# Nanobody mutations against an AbiEii/AbiGii family toxin

The target was a nucleotidyl transferase AbiEii/AbiGii toxin family protein from the Terrabacteria group.

Target sequence: MAESKLLLQQKALQDEASEVADELRLYELLSQAGEPVRVGSSALGLMVWRDLDMTVKCSRLNQQLTAQIASELMLHAGVRELKFINDTGVYNTDPAYPDGLYIGLKYKSQRGKEWKMDIWFVDEPERQPDLKHIVTMPEQLTQERREAILQIKSDWASRDEYGKTVRSYDIYTAVLEENIRTPEQFQAWLGQRSMNKE

Starting nanobody, numbered sequentially along the chain: QVQLVESGGALVQPGGSLRLSCAASGFGDFIVVMRWYRQAPGKEREWVAGIVTDIDSTSYEDSVEGRFTISRDDARNTVYLQMNSLKPEDTAVYYCTKQEGEFRRGDLYLYWGQGTQVTVSS

Co-folded model of the target and the binder:
């Protein structure tokens, strides 16, 4: 069934994400800066593509240490691109997120597959949304809900609105809190949401 | 280095067909979102179609659904836009784009091609 295919693909992607983390020794390296926590779709079991997201809970942000970790990662044979962003103080203009330091990677795995990794370092973890999601969502994720999320996510990822006005978390909310199950129902739900200004 | 090269644009009569190609280079195996956009003279760029290539999930703008089909050829690392029943209002420069992964806090890997001209007129 199409739903079974998406679940099997998600499981395979999630297993591959663990292999990639091991190949890069991510937990060992990131532990130098704090407590590394797997977040996002690879942690929740909601993967449709090769993204591995990590949040490192730090007692204090340390850009020098973060730079040292980045330098070690960029020397790994499979790392094609590495990006650093300082999103602290005046640079952090989004009140929905705490100050953070960012390492983004594009890594070609030993299987020859290209992975994108987003690693955030934060010292106010209570303000980081992705850390809340991995605590609150797993108990709500039945197989039926996983299938619905994967179907909607796969359908909507190709649409223009995705990444602009529609995010993965909107899909998760629709399925888990509003009992949405199909891409068509999600479309209708988005229309209703914009009309609920009062 | 990532490069996207569109081809296949031409002058065609109303009711005719064209197939656009978007060849991507500088990648291994992809899990990507590929999209087509178009821009008519004096108008803003508009989205036309998209595909998540790893799972063949597709979507279309309402005005082209049923007439246009997006597809892929993994062996050639190419995405196609088959355009049937072409109308004068389909006249535009057509661009392909590639997005690697979900949009996240921070940066995005979004790549644009150069465009290919499609003209539908008698």
């Amino acid at each position: 069934m199409a739903e079974s295919k998406l679940l099997l693909q998600q499981k395979a992607l999630q297993d591959e994400a663990s292999e990639v983390a091991d190949e890069l020794r991510l937990y060992e390296l990131l532990s130098q800066a704090g407590e590394p926590v797997r977040v996002g779709s690879s942690a929740l079991g909601l993967m449709v593509w090769r993204d591995l997201d990590m949040t490192v809970k730090c007692s204090r942000l340390n850009q020098q240490l973060t730079a040292q970790i980045a330098s070690e990662l960029m020397l790994h044979a499979g790392v094609r691109e590495l990006k650093f962003i300082n999103d602290t103080g005046v640079y952090n203009t989004d009140p929905a997120y705490p100050d953070g330091l960012y390492i983004g990677l594009k890594y070609k795995s030993q299987r020859g597959k290209e992975w994108k990794m987003d690693i955030w370092f934060v010292d106010e973890p209570e303000r980081q949304p992705d850390l809340k999601h991995i605590v609150t969502m797993p108990e709500q994720l039945t197989q039926e809900r996983r299938e619905a999320i994967l179907q909607i996510k796969s359908d909507w990822a190709s649409r223009d609105e995705y990444g602009k006005t529609v995010r993965s978390y909107d899909i998760y909310t629709a399925v888990l809190e509003e009992n949405i199950r199909t891409p068509e129902q999600f479309q209708a739900w988005l229309g209703q949401r914009s009309m609920n200004k009062e | 280095q990532v490069q996207l090269v569109e081809s296949g644009g031409a002058l065609v009569q109303p009711g005719g067909s064209l197939r656009l190609s978007c060849a991507a280079s500088g990648f291994g195996d992809f899990i990507v979102v590929m999209r087509w956009y178009r821009q008519a003279p004096g108008k803003e760029r508009e989205w036309v179609a998209g595909i998540v290539t790893d799972i063949d999930s597709t979507s279309y703008e309402d005005s082209v659904e049923g007439r246009f089909t997006i597809s892929r050829d993994d062996a050639r690392n190419t995405v196609y836009l088959q355009m049937n029943s072409l109308k004068p209002e389909d006249t535009a420069v057509y661009y392909c784009t590639k997005q690697e992964g979900e949009f996240r806090r921070g940066d995005l890997y979004l790549y644009w091609g150069q465009g290919t001209q499609v003209t539908v007129s008698s």

Nothing was measured at the bench: all structures and effects on binding were computed predictions.

## The three binding loops

Design 1 introduced E100K+R105L into CDR3. The starting nanobody, its parent, could not be placed reliably on the target, so the old residues' contacts were unknown. The mutant was classified as affinity-reducing in the prediction. Its own placement was also uncertain, leaving no structural explanation.

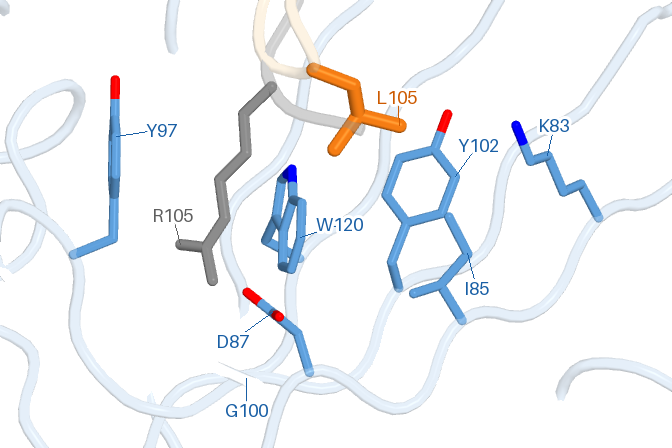
R105L near target Asp87, Tyr97 and Trp120, with the old side chain gray, the new one orange and target residues blue. The close-ups each come from a single predicted structure, whose polar contacts are dashed; the discussion ignores those that don't recur across predictions.

Design 2, I55G+D107R, changed a CDR2 and a CDR3 residue, neither with known partners. The pair made predicted binding weaker. No dependable binding mode emerged, and the two effects could not be separated.

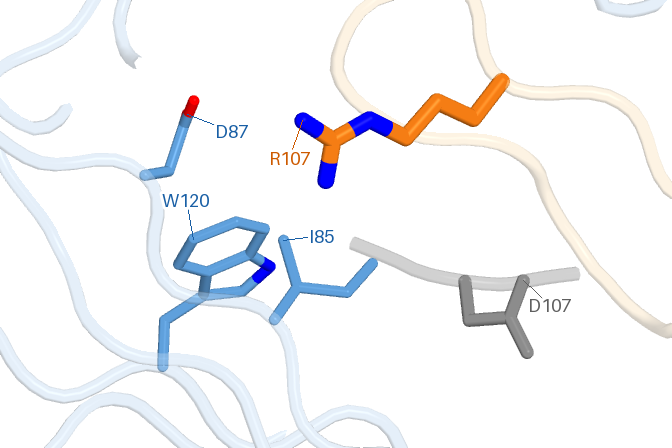
D107R near target Ile85, Asp87 and Trp120, with the parent overlaid on the new pose.

Design 3 made I55N alone, with the contacts of Ile55 still undefined. This variant was expected to bind about as well as the parent. Its placement remained unresolved, and the mutation was not kept.

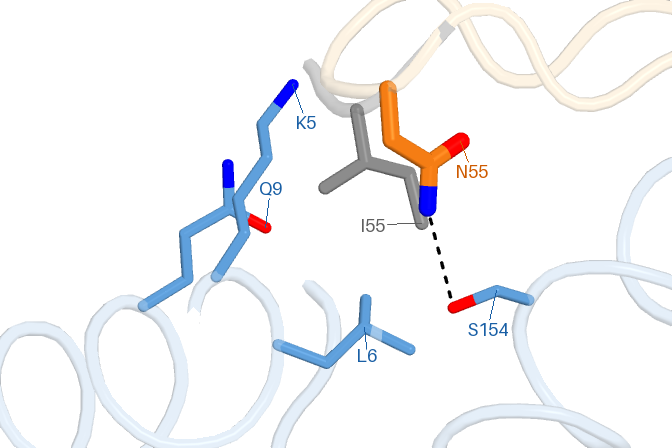
I55N near target Lys5, Leu6, Gln9 and Ser154.

Design 4, R35Y+R105Y, replaced arginines in CDR1 and CDR3 that had no assigned contacts. The modelled interaction lost strength against the parent. There was no trustworthy structure to show why.

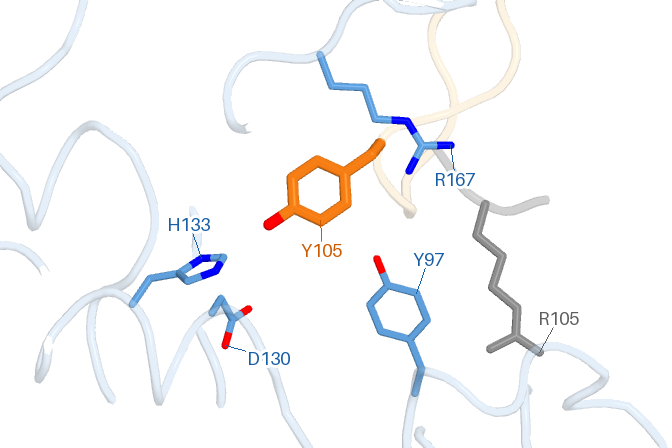
R105Y near target Tyr97, His133 and Arg167, with the parent overlaid on the new pose.

Design 5, R35E, reversed the charge of binder Arg35, whose partners were unknown. The mutation was expected to weaken the complex. Contacts stayed uncertain, but both designs lacking Arg35 had fared worse, suggesting that the arginine was useful.

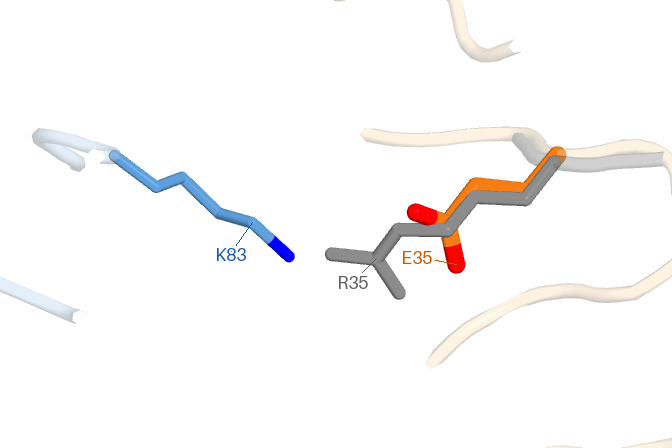
R35E near target Lys83, with the parent overlaid on the new pose.

Design 6, E102F+G106N, altered two CDR3 residues without established contacts. Together, the mutations greatly improved predicted affinity, and this design became the parent. The complex now had a well-defined arrangement, with binder Phe102 against target Trp49, Tyr162 and Gly163, while binder Asn106 made no consistent contact. Exchanging a carboxylate for a ring beside two aromatic residues plausibly drove the gain, although neither mutation was tested alone.

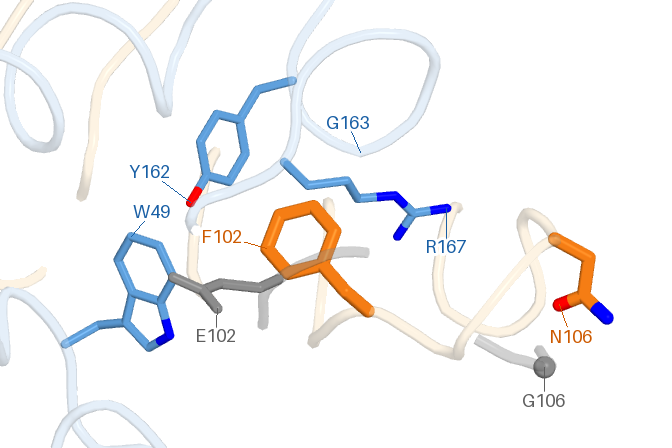
E102F+G106N with target Trp49, Tyr162 and Gly163, and the parent overlaid on the new pose.

## CDR3 near target Asp87

Design 7 made R104N. Binder Arg104 had formed a salt bridge with target Asp87, rested against Tyr97 and Trp120, and hydrogen-bonded to Gln128 and the Pro98 backbone. Its own backbone had bonded to target Arg167. The prediction classed the mutant as affinity-reducing. Asn104 retained only the Tyr97 contact, and binder Tyr109 parted from target Tyr102. A short, neutral amide probably lacked both the reach and the charge for this site.

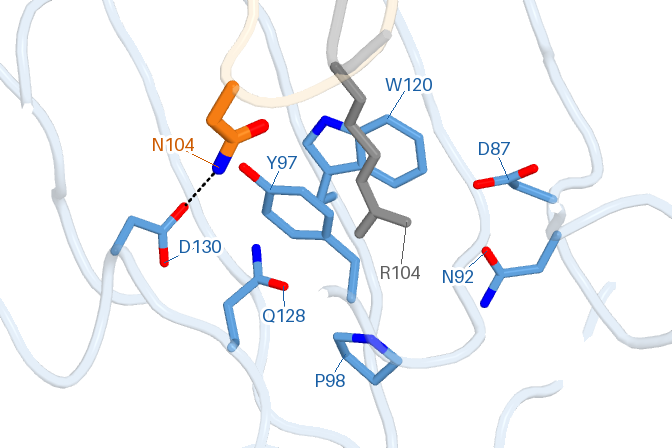
R104N among target Asp87, Tyr97, Pro98, Trp120 and Gln128.

Design 8, I55N+R104D, replaced the same arginine along with Ile55, which had touched target Gln9, Val48 and Ser154. The pair made computed binding weaker. Asn55 hydrogen-bonded to Ser154, but Asp104 only grazed target Tyr97 and Arg167. Losing the arginine's network was the likelier cause, although I55N had been neutral only in an earlier parent.

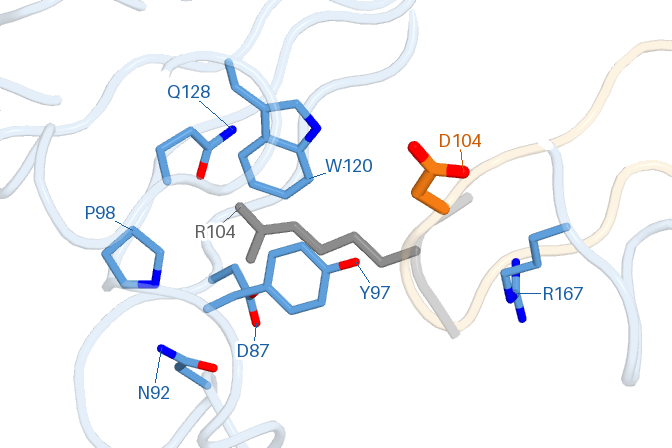
R104D among target Asp87, Tyr97, Trp120 and Arg167.

## CDR1 and CDR3 along the target's strands

Design 9, F30T, removed a CDR1 ring that had lain against target Arg50, Glu114, Trp115 and Lys116. This variant was predicted to bind less well. Thr30 touched only Glu114, forming hydrogen bonds, and binder Val33, Arg35 and Trp47 lost contacts with target Ser158. The new polar bonds apparently could not replace the ring's broad packing.

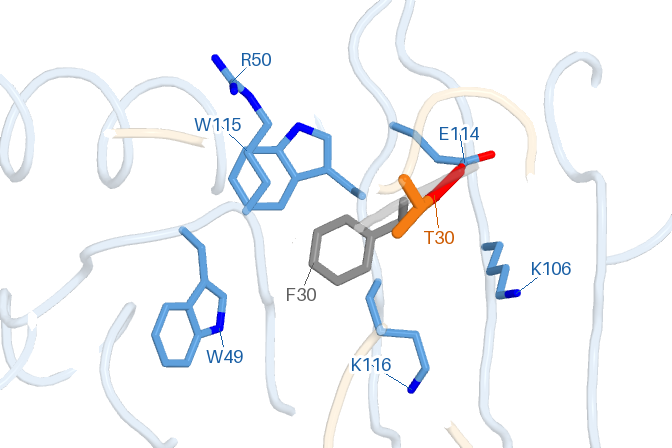
F30T beside target Arg50, Glu114, Trp115 and Lys116.

Design 10, F30S+R104Y, replaced both that ring and the arginine paired with target Asp87. The modelled interaction lost a great deal of strength. Ser30 engaged only target Glu114, Tyr104 merely brushed target Trp120, and binder Phe103 and Tyr109 also lost contacts. Disrupting two anchors at once probably explained the size of the loss.

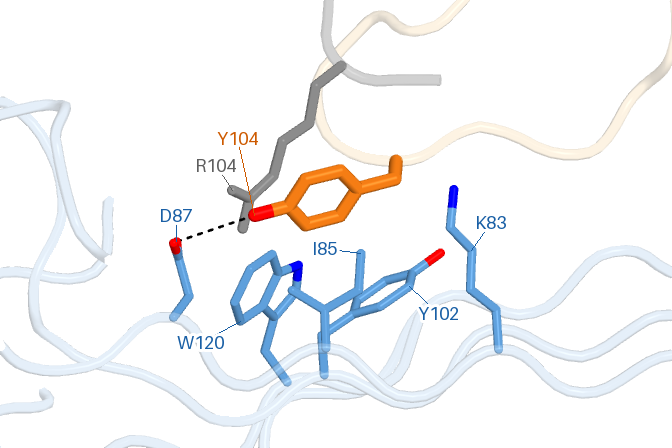
R104Y near target Asp87, Tyr102 and Trp120, with the parent overlaid on the new pose.

Design 11 made Y109K. Binder Tyr109 had nestled against target Lys83, Tyr102 and Lys116, hydrogen-bonding to Tyr102. The mutation was expected to weaken the complex severely. Lys109 found no lasting partner, the nanobody shifted, and binder Phe103 left target Ile85 and Trp120. A positive charge near two lysines likely compounded the loss of the ring.

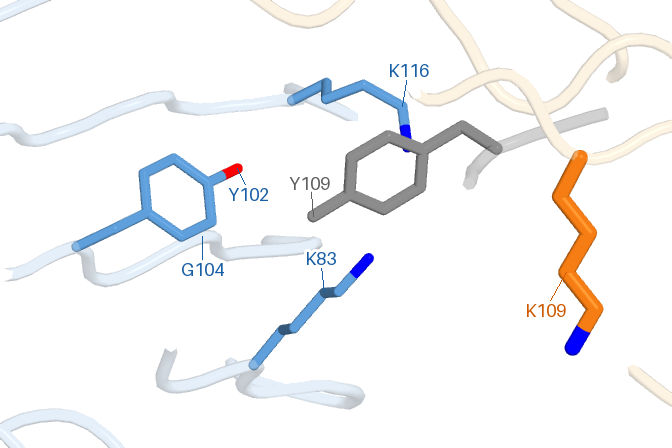
Y109K near target Lys83, Tyr102 and Lys116.

Design 12, Y109R, replaced the same lysine-flanked tyrosine. Predicted affinity was severely compromised. The nanobody could no longer be placed reliably, consistent with this site preferring an aromatic residue to a cation.

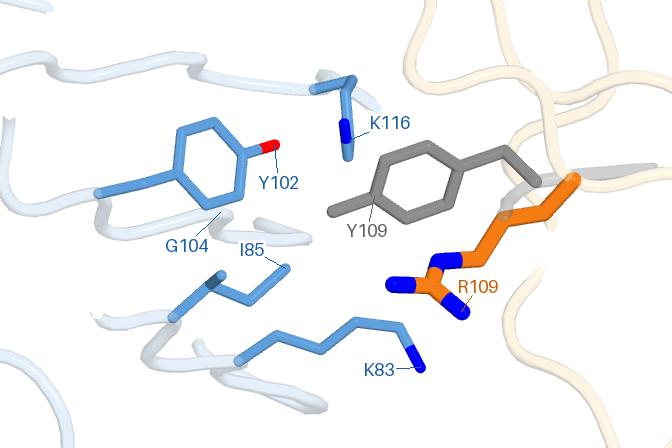
Y109R overlaid on the parent's pose, near target Lys83, Tyr102 and Lys116.

Design 13, E100T, removed a glutamate that had formed a salt bridge with target Lys106 but sat near the like-charged Glu81. The computed classification was affinity-neutral, and the parent was retained. Thr100 hydrogen-bonded to Lys106, so relief from repulsion may have offset the lost salt bridge.

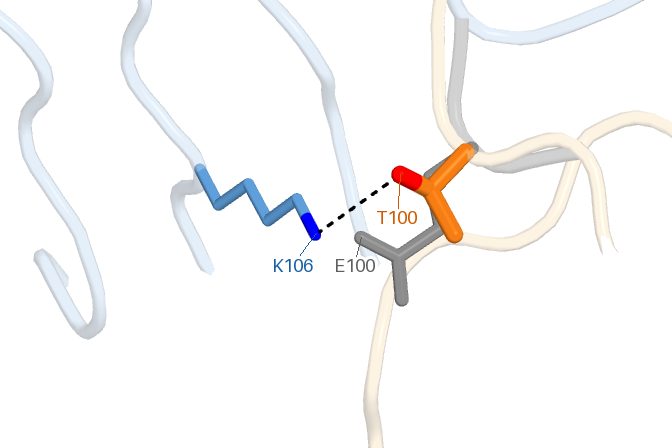
E100T beside target Lys106.

Design 14, F30N, again replaced the ring spanning target Arg50 and Glu114 through Lys116. It made predicted binding weaker. Asn30 contacted only Glu114, bonding to its backbone. Like threonine and serine, it seemed too small and polar to cover this surface.

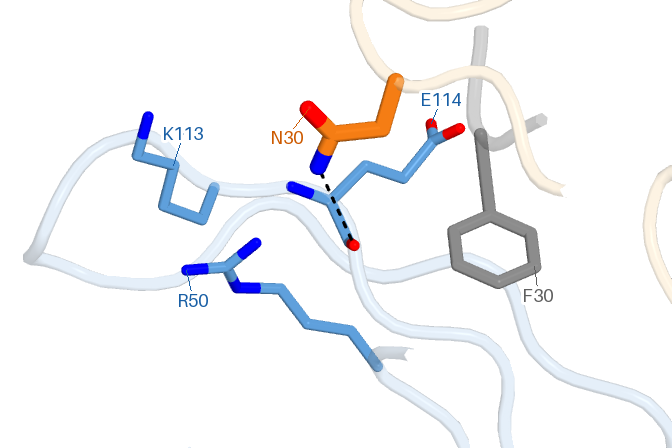
F30N near target Arg50, Lys113 and Glu114, with the parent overlaid on the new pose.

## CDR1 and CDR2 around target Trp49, Ser154 and Ser158

Design 15 combined V32Y+S57A. Binder Val32 had touched target Trp49, and binder Ser57 had bonded to the backbone of target Ser154. The variant was predicted to bind about equally well and was not kept. Tyr32 added contact with target Lys116 and a hydrogen bond to Asp51, but Ala57 lacked the serine's bond and binder Phe30 lost most of its packing. Gains and losses may have cancelled.

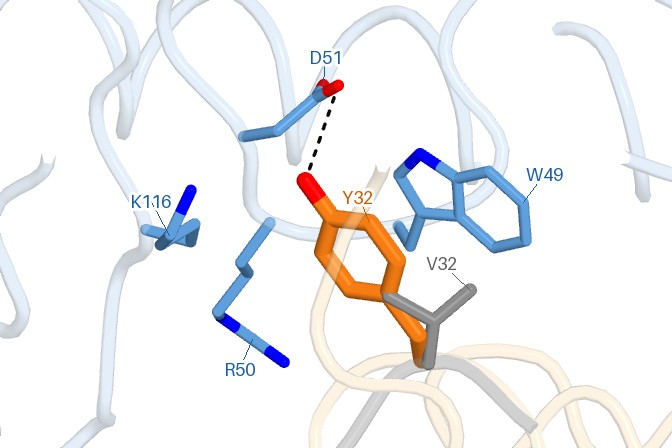
V32Y among target Trp49, Arg50, Asp51 and Lys116.

Design 16, I51L, changed a residue in marginal contact with target Ser158. The modelled interaction kept the strength of the parent, which stayed in place. Leu51 was equally peripheral, which probably made the exchange harmless.

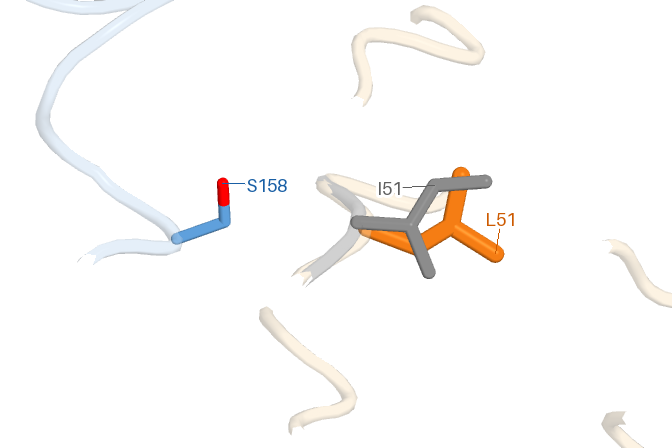
I51L near target Ser158.

Design 17, T53V, altered a CDR2 residue with no persistent target contact. It was expected to strengthen the complex and was carried forward. Val53 also had no steady partner, while packing against target Ser158 passed from binder Val52 to Trp47. These contacts did not clearly explain the gain, though an effect on loop shape was possible.

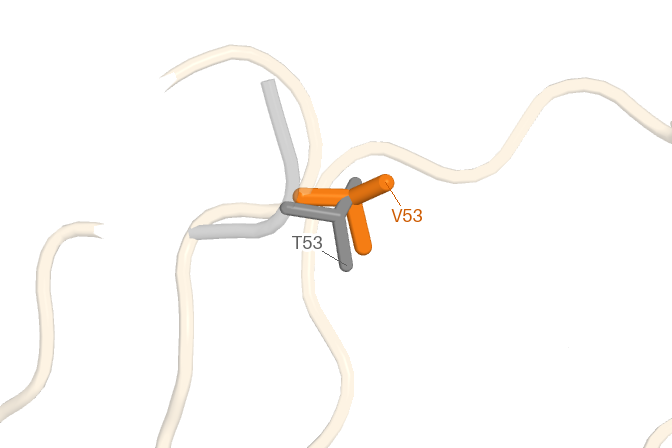
T53V, with no target residue close enough to draw.

## CDR3 near target Trp120

Design 18, F103G, removed a ring that had contacted target Ile85, Tyr102 and Trp120. Predicted affinity improved, and the mutation was kept. Gly103 made no stable contact, but binder Arg105 reached Trp120, framework Tyr37 hydrogen-bonded to target Lys164, and binder Val52 regained target Ser158. Binder Arg35 and Trp47 lost some contacts. Glycine may have freed the loop to settle more favorably.

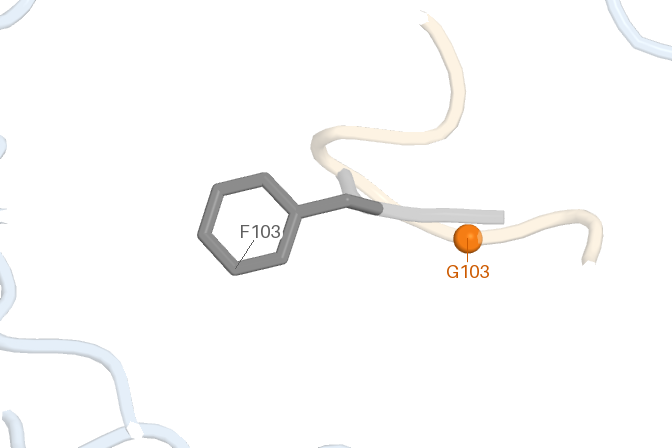
F103G with the parent overlaid on the new pose and no target residue close enough to draw.

## The whole interface

The best design carried T53V+E102F+F103G+G106N and was predicted to bind far better than the starting nanobody.

Final sequence: QVQLVESGGALVQPGGSLRLSCAASGFGDFIVVMRWYRQAPGKEREWVAGIVVDIDSTSYEDSVEGRFTISRDDARNTVYLQMNSLKPEDTAVYYCTKQEGFGRRNDLYLYWGQGTQVTVSS

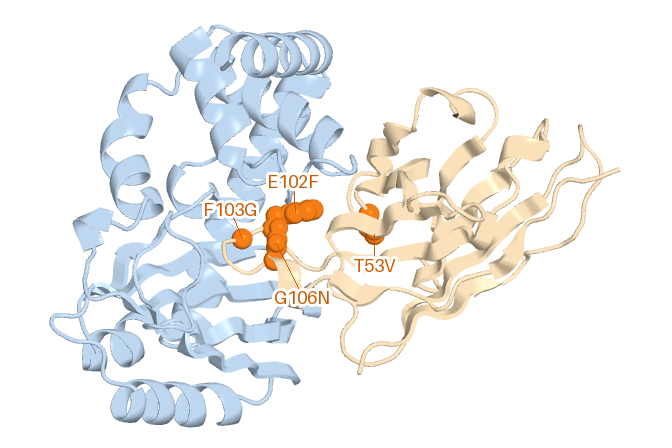
The final complex, with the target pale blue, the binder pale orange and the mutated side chains as orange spheres.

The predictions favored three aromatic anchors on the binder: Phe30 across target Arg50 and Glu114 through Lys116, Tyr109 between target Lys83, Tyr102 and Lys116, and Phe102, introduced together with Asn106, beside target Trp49 and Tyr162. They also favored a long, positive side chain at binder position 104, facing target Asp87. In the final model, binder Arg105 shared that aspartate, while binder Arg35 hydrogen-bonded to the target backbone at Ala157, Ser158, Arg159 and Tyr162.

Valine at binder position 53 and glycine at 103 were preferred despite making no steady contact, and positions 51 and 100 tolerated leucine and threonine, respectively. The predictions argued against small polar residues at 30, positive charges at 109, and giving up the arginines at 35 or 104.